How can a small protein grip a surface where greasy side chains lie among charged groups and exposed backbone? It has to cover the nonpolar parts while repaying polar groups for the water they lose. Here the target is an S9 family peptidase from an unclassified Rathayibacter, possibly a single domain of it, and the binder is an 83-residue minibinder. All structures and binding outcomes are computer predictions, not measurements.

Target sequence: MSTAADRNLWGVTFADDGDTFYATAASGSRTWLVRGSMSARTMTAIHDTAECPSLSPDETRVAYKKDVGDGVPDWRIAVLDLASDVETVLPEERSVDNQVAWLDDGTLLYGLPREGAAGDTDVWSIPADGSGGPELYLEHAWSPSIVRG

Starting binder, the first lead: MSLFFFPFDISAEELEEIFEKLEEAREMDVEIREKLKSKNKKDIEEGYELMLKAYDKFPGIFEWASSEEDKKELERILDRLRQ

Co-folded model of the target and the binder:
């Protein structure tokens, strides 16, 4: 049977401290990036119009998809520095409606459908600090080595 | 940012159910990470089997298993490991 969690919370990433987590939470017609505590059993919204957080290996930044569309979803990759609260929207202009993963503390990986090849995807990389654009990383695959970035 | 207890329409009982489910998911996440760090091929295979189980048991919960493409990739990896 569905629970409230099934309807309202998804895209969870757990921190190594065994307590902190980040997730997507729905409220009304909007989605929120939330930070939560397992022990306190609380969560707080830290960003709106953001989904599917991925915590960097050093846990200093969270990557997520940010809806910049107007009526039709159009997803950009964004990175939030947790200490400074500064958000950087990365220069990937194709809509990334998929989970991003960290290759290392400075690089994100993500999958995109290959143009004109239904069912085929490639993995792309992009610097997490916004210093450069997407580069093709691995053809014909998206590897879910995402348990550890 | 403001403190936000999630969401309208959710009772204290429903919130408790959310955290019970999250604790189960977190425990599975720890086991998966341990298996995937192993140098033992059987442990790694078990890690991917757990990821597939987590995809089905906690649909949409894990950030690394949120789409059909993720599931297909997990299945491909597991098939190769079993060769």
């Amino acid at each position: 049977m569905s629970t409230a969690a099934d309807r309202n919370l998804w895209g969870v990433t757990f921190a190594d401290d065994g307590d902190t987590f980040y997730a997507t939470a729905a409220s009304g017609s909007r989605t929120w990036l939330v930070r939560g505590s397992m022990s306190a059993r609380t969560m707080t919204a830290i960003h709106d119009t953001a989904e599917c957080p991925s915590l960097s290996p050093d846990e200093t930044r969270v990557a997520y998809k940010k809806d910049v569309g107007d009526g039709v979803p159009d997803w950009r990759i964004a990175v939030l520095d947790l200490a400074s609260d500064v958000e950087t929207v990365l220069p990937e202009e194709r809509s990334v409606d998929n989970q991003v993963a960290w290759l290392d503390d400075g690089t994100l990986l993500y999958g995109l459908p290959r143009e004109g090849a239904a069912g085929d995807t490639d993995v792309w990389s992009i610097p997490a600090d916004g210093s450069g654009g997407p580069e093709l990383y691995l053809e014909h695959a998206w590897s879910p080595s995402i348990v550890r970035g | 940012m403001s403190l936000f207890f999630f969401p309208f329409d959710i009772s204290a009982e429903e919130l408790e159910e959310i955290f019970e489910k999250l604790e189960e998911a977190r425990e599975m996440d720890v086991e998966i990470r341990e298996k995937l760090k192993s140098k033992n091929k059987k442990d790694i295979e078990e890690g991917y089997e757990l990821m597939l189980k987590a995809y089905d048991k906690f649909p949409g919960i894990f950030e690394w298993a949120s789409s059909e493409e993720d599931k297909k990739e997990l299945e491909r990896i597991l098939d190769r490991l079993r060769q």

## Design 1

Do phenylalanine 19 to tryptophan, isoleucine 61 to methionine and glutamate 63 to glutamine leave the binder better or worse off?

Result: Better, by prediction. In the first helix, Trp19 keeps the contacts with target Phe21, Met38 and Arg41 through Met43, and adds Ser37. Loop residue Met61 preserves the backbone hydrogen bonds to target Gly11 and Val12. Where Glu63 rests against target Gln99, Gln63 packs against Gly11 and Cys52 through Ser54, and bonds to the backbones of Val12 and Val100. An amide can donate hydrogen bonds that a carboxylate cannot, which may help, though no replacement is tested alone. This becomes the current lead.

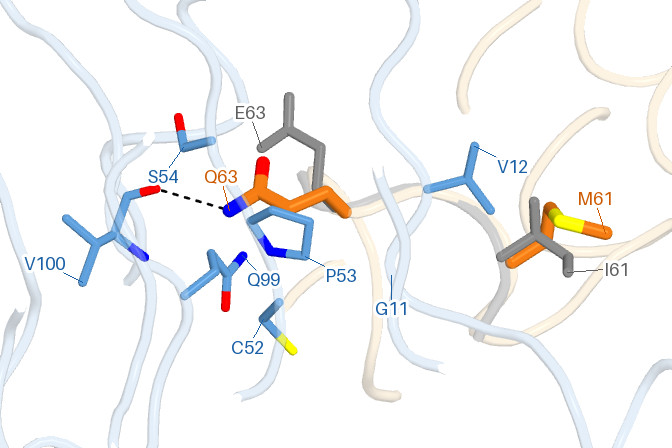
Glutamate 63 to glutamine and isoleucine 61 to methionine near target Gly11, Val12 and Val100, with old side chains gray, new ones orange and target residues blue. Each close-up shows one of several predicted models, with close polar atoms joined by dashes; the text follows the consensus of the predictions, so the two can differ.

## Design 2

Is methionine 1 to glutamine worth synthesizing for tighter binding?

Result: Probably not; predicted binding is about unchanged. Neither side chain at this end of the binder makes lasting contact with the target. The current lead stays.

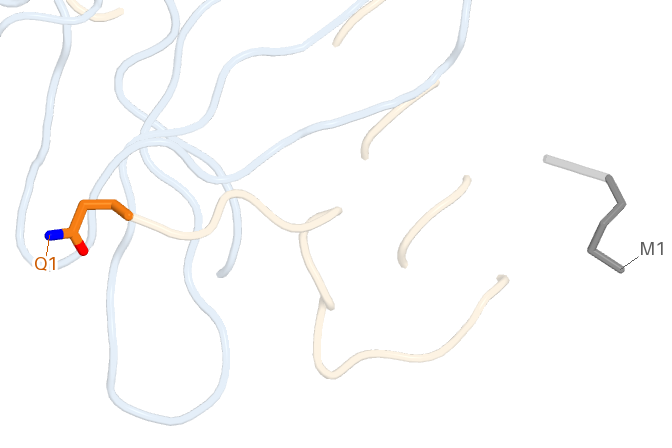
Methionine 1 to glutamine, with no target residue near enough to draw.

## Design 3

Taken together, are phenylalanine 5 to leucine, glutamate 69 to aspartate and leucine 74 to methionine affinity-enhancing, reducing or neutral?

Result: Neutral in the model. Phe5 only grazes target Met43, whereas Leu5 bonds to its backbone and packs against Thr44. In the third helix, Asp69 still meets target Trp142, and Met74 newly reaches Ile146. Small losses at binder Trp19 and Gln63 may offset these gains. The set is not adopted.

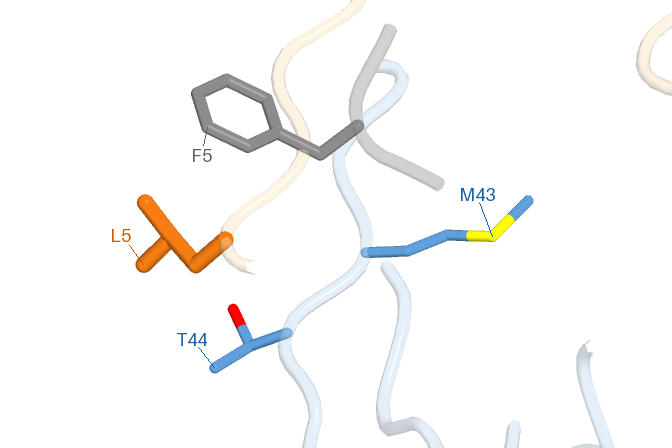
Phenylalanine 5 to leucine beside target Met43 and Thr44.

## Design 4

Will a design with proline 7 to isoleucine, lysine 21 to arginine and glutamine 63 to alanine bind worse?

Result: Yes, it is predicted to. Ile7 gains contact with target Trp32, and Arg21 forms a salt bridge with Asp6. Ala63, however, is too short to reach target Cys52 through Ser54 or Val100. That loss is a plausible cause, although the replacements are not separated here. The current lead stays.

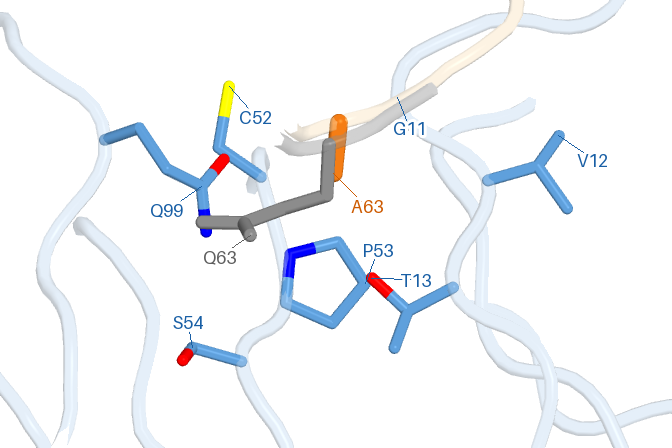
Glutamine 63 to alanine near target Gly11, Val12 and Cys52 through Ser54.

## Design 5

Keep, cut or indifferent: phenylalanine 5 to tryptophan, leucine 22 to alanine and aspartate 29 to glutamate?

Result: Cut; predicted binding is far worse. Leu22, in the first helix, sits among target Leu9, Val12, Phe21 and Met38. Ala22 retains only Met38, and the binder shifts its pose. Trp5 meets target Thr44, while Glu29 keeps the contact with Phe14. A cavity in the hydrophobic cluster is the likeliest explanation, though the other replacements may contribute.

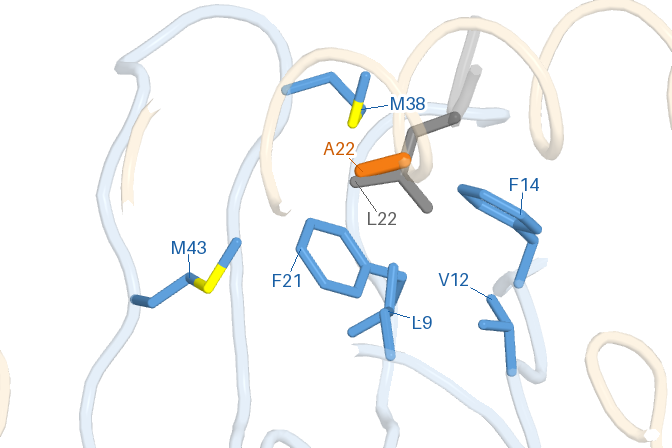
Leucine 22 to alanine among target Leu9, Val12, Phe21 and Met38.

## Design 6

Does arginine 33 to proline improve or weaken binding?

Result: It weakens predicted binding. Arg33 forms a salt bridge with target Asp16 and a hydrogen bond to the Phe14 backbone; proline makes neither. Lacking a backbone NH, proline may also distort the first helix, and the contacts of binder Gln63 rearrange. Arginine stays.

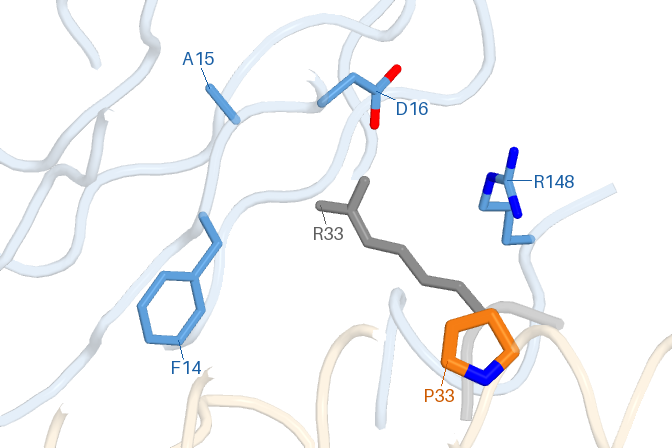
Arginine 33 to proline near target Phe14 and Asp16.

## Design 7

Would serine 66 to glutamine be worth making for a tighter grip?

Result: Yes, likely worth it, since predicted binding improves. Ser66, in a loop, only brushes target Gln99. The longer glutamine packs against both Gln99 and Cys52, and nearby binder Gln63 gains packing and a backbone hydrogen bond with Gln99. Extra reach with a polar tip seems to suit this partly polar patch. This becomes the current lead.

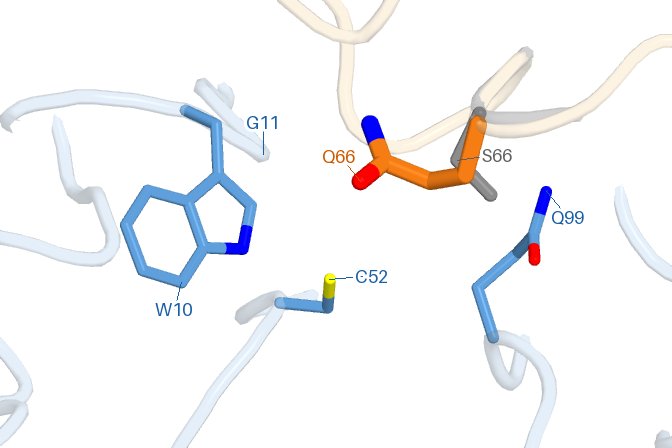
Serine 66 to glutamine beside target Cys52 and Gln99.

## Design 8

How should isoleucine 18 to leucine be categorised?

Result: As affinity-neutral, by prediction. This first-helix position loses contact with target Ala5 but keeps Leu9. Similar size and greasiness apparently suffice. Isoleucine is retained.

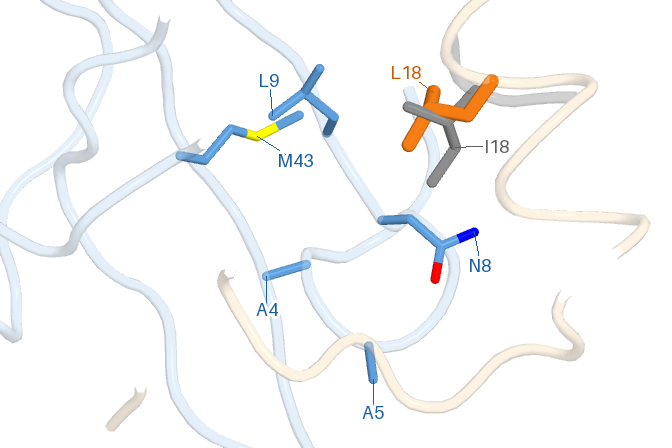
Isoleucine 18 to leucine near target Ala5 and Leu9.

## Design 9

Are phenylalanine 6 to histidine, glutamate 16 to lysine and glutamine 63 to alanine going to weaken binding?

Result: Yes, in the model. Phe6 lies against target Ala25 through Ser27, Trp32, Val34 and Met43, whereas the more polar histidine merely skims Ser27. Lys16 reverses a charge and loses the salt bridge to target Arg41. Ala63 again gives up the reach of glutamine. Any of these could hurt, and none is kept.

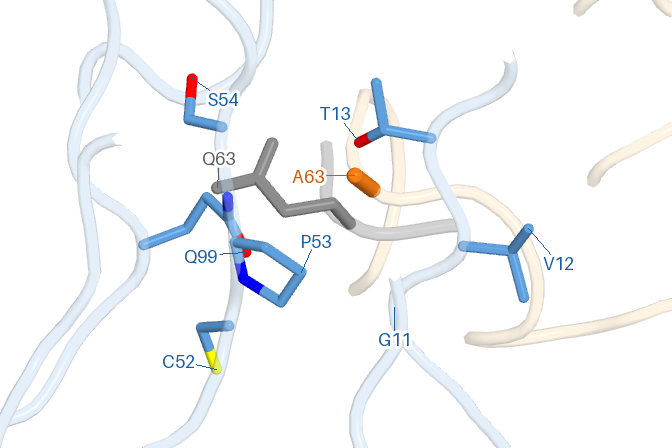
Glutamine 63 to alanine near target Cys52, Pro53, Ser54 and Gln99.

## Design 10

What is the call on phenylalanine 6 to tyrosine, glutamate 73 to isoleucine and isoleucine 77 to leucine?

Result: Cut; computed binding worsens. Tyr6 leaves the patch that Phe6 occupies and just grazes target Arg41, perhaps because its hydroxyl is awkward to bury. In the third helix, Ile73 keeps target Trp142 and Ser143, but Leu77 loses Ile146. Position 6 is the main suspect, without proof.

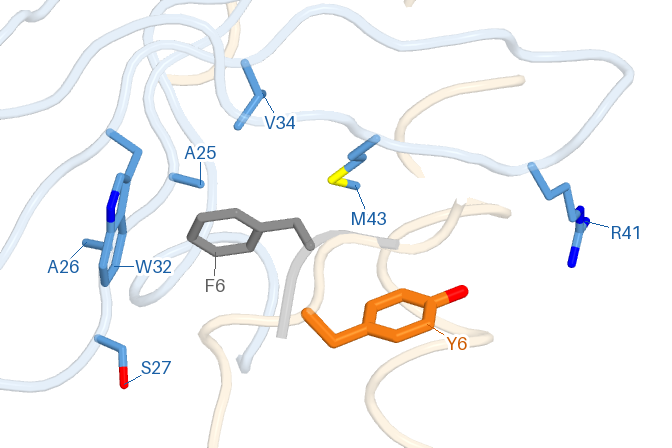
Phenylalanine 6 to tyrosine near target Ala25, Trp32, Val34, Arg41 and Met43.

## Design 11

Is binding better or worse with glutamine 63 to alanine alone?

Result: Worse, by prediction. Alanine keeps its contact with target Gly11 and its backbone bond to Val12, but loses Cys52 through Ser54, Gln99 and Val100. Binder Gln66 also loses its packing, suggesting that Gln63 supports its neighbour. This replacement could therefore account for at least part of the decline in designs 4 and 9. Glutamine stays.

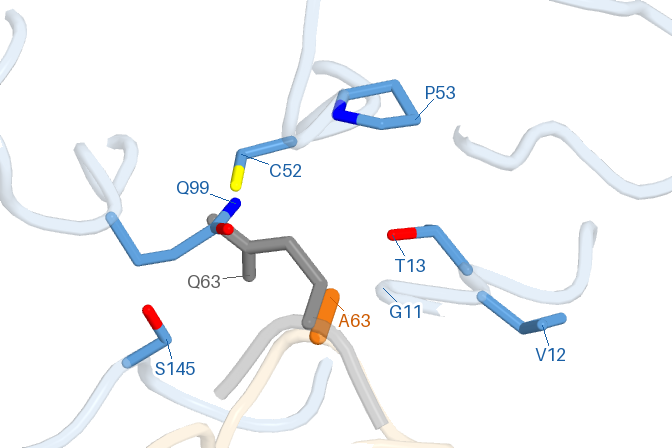
Glutamine 63 to alanine near target Gly11, Val12, Cys52 and Gln99.

## Design 12

Do tyrosine 48 to methionine, glutamate 69 to tyrosine and glutamate 73 to leucine merit synthesis?

Result: No, the design is expected to bind worse. In the second helix, Met48 loses the faint contacts of tyrosine with target Ile146 and Arg148. Tyr69 and Leu73 still meet target Trp142, but Leu73 drops Ser143, and binder Gln63 lets go of Gln99. More nonpolar surface beside Trp142 brings no evident reward, and the cause of the decline is unclear. The current lead stays.

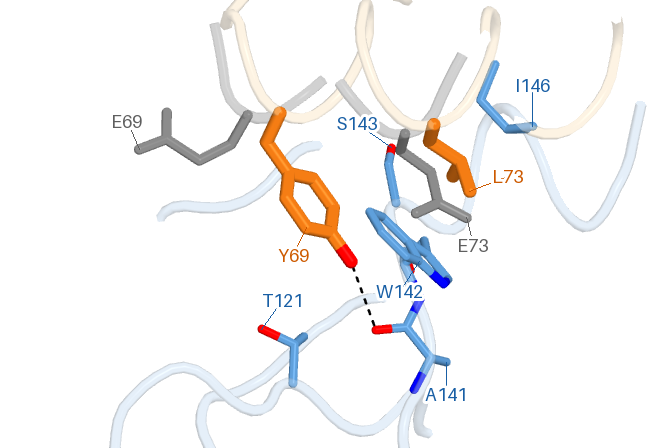
Glutamate 73 to leucine and glutamate 69 to tyrosine around target Trp142 and Ser143.

## Design 13

Is the combination of glutamate 14 to phenylalanine, phenylalanine 62 to valine and glutamate 73 to asparagine enhancing, reducing or neutral?

Result: Affinity-reducing in the model. Binder position 14 trades target Ala4 for Asn8, Val62 loses a light contact with target Phe14, and Asn73 keeps Trp142 but loses Ser143. Backbone hydrogen bonds from binder Pro7 to target Ser27 and binder Gln63 to target Gln99 also disappear. These scattered losses single out no replacement, and the set is dropped.

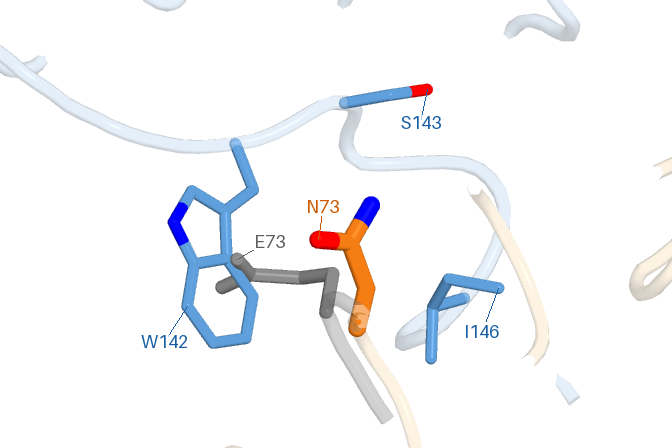
Glutamate 73 to asparagine beside target Trp142 and Ser143.

## Design 14

Will tryptophan 64 to tyrosine make the binder hold less tightly?

Result: Yes, according to the prediction. Trp64 only brushes target Gln99 and Ser145, and tyrosine still brushes Ser145. Yet adjacent Gln63 loses target Pro53, Ser54 and its backbone bond to Gln99. The larger ring may brace the binder's loop, so tryptophan stays.

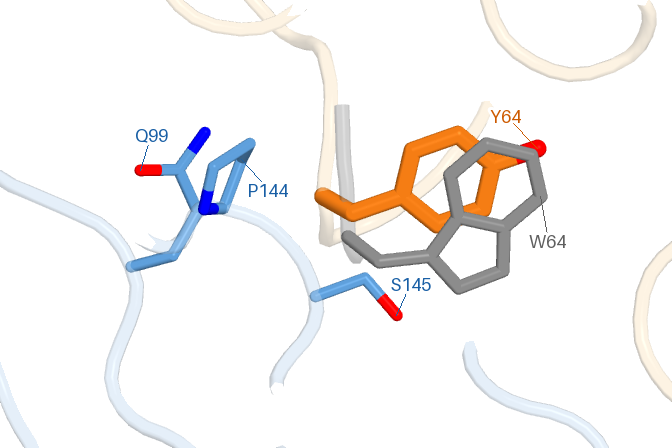
Tryptophan 64 to tyrosine near target Gln99 and Ser145.

## Design 15

Keep, cut or indifferent on leucine 3 to threonine?

Result: Indifferent; predicted binding is flat. Near the start of the chain, leucine grazes target Thr44, while threonine also skims Ala45 and Ile46. Such glancing contacts seem to matter little. The current lead stays.

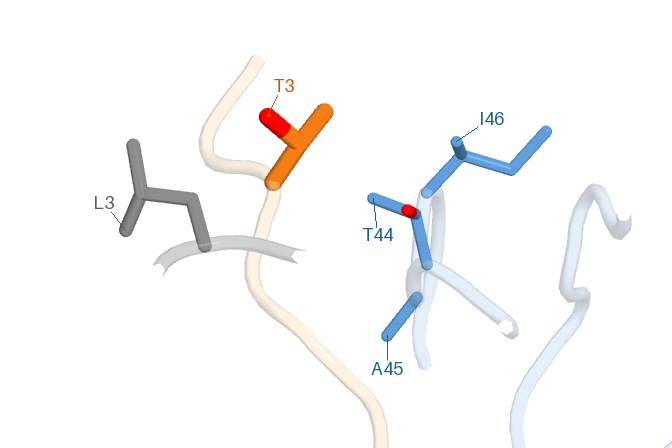
Leucine 3 to threonine beside target Thr44, Ala45 and Ile46.

## Design 16

Do phenylalanine 4 to tyrosine, arginine 26 to methionine and glutamate 73 to alanine help or hurt?

Result: Neither; predicted binding is about equal. Tyr4 loosens the contact with target Thr44. Met26 keeps target Phe14 and Met38 and adds Gly18, suggesting that arginine serves here mainly through its nonpolar stem. Ala73 keeps Trp142 but loses Ser143, so Glu73 appears dispensable, unless gains elsewhere mask its loss. The set is not adopted.

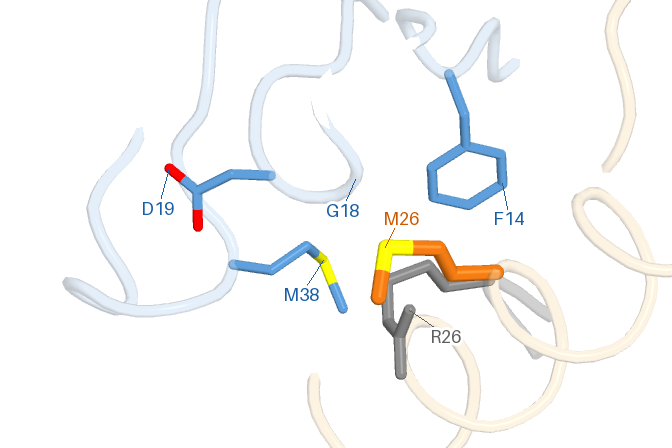
Arginine 26 to methionine near target Phe14, Gly18 and Met38.

## Design 17

Is lysine 21 to arginine worth making on its own?

Result: Probably not; computed binding looks unchanged. Both first-helix side chains pack against target Ala5, and arginine exchanges a hydrogen bond to Thr3 for a salt bridge with Asp6. One polar contact seemingly stands in for another. Lysine stays.

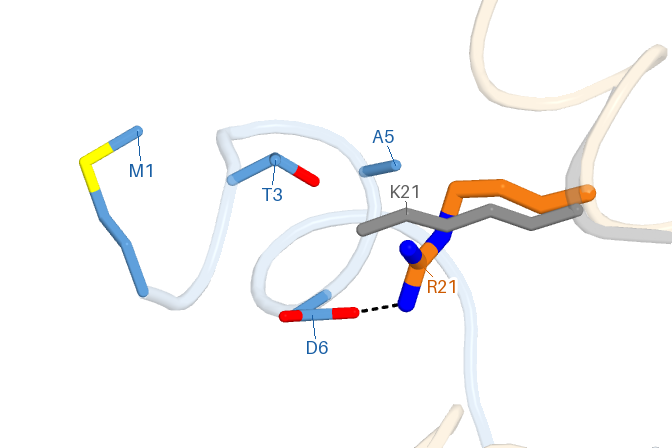
Lysine 21 to arginine near target Thr3, Ala5 and Asp6.

## What this target wants

The best binder is design 7, which carries phenylalanine 19 to tryptophan, isoleucine 61 to methionine, glutamate 63 to glutamine and serine 66 to glutamine. It is predicted to bind far better than the starting binder, with a confidently modelled interface.

Final sequence: MSLFFFPFDISAEELEEIWEKLEEAREMDVEIREKLKSKNKKDIEEGYELMLKAYDKFPGMFQWAQSEEDKKELERILDRLRQ

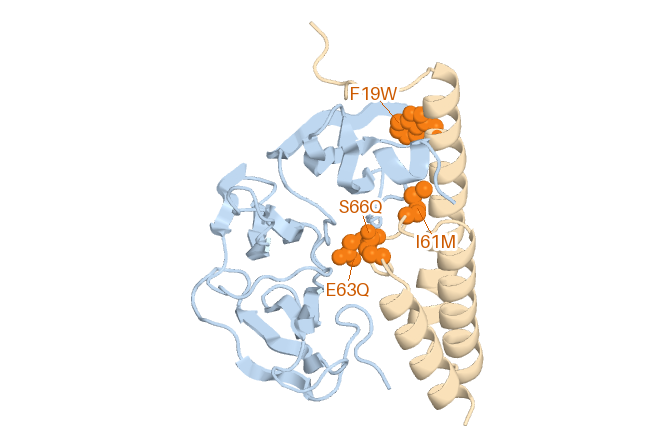
The final complex, with the target pale blue, the binder pale orange and side chains that differ from the start as orange spheres.

The predictions favor substantial nonpolar side chains at binder positions 19 and 22, against the target patch around Phe21 and Met38, and phenylalanine at 6, against Trp32, Val34 and Met43. This evidence comes from combined replacements.

Single replacements give firmer support to the polar contacts. They favor glutamine at binder positions 63 and 66, reaching target Cys52 and Gln99, with Trp64 as a probable brace. Binder Gly60 and Met61 pair with the backbone at target Gly11 and Val12. At binder position 33, arginine suits target Asp16, and Glu16 likewise complements target Arg41.

Binder positions 1, 3, 18 and 21 tolerate the replacements tried. The predictions argue against alanine at 63, proline at 33 and tyrosine at 64 and, less directly, against shrinking Leu22, making Phe6 more polar or reversing the charge of Glu16.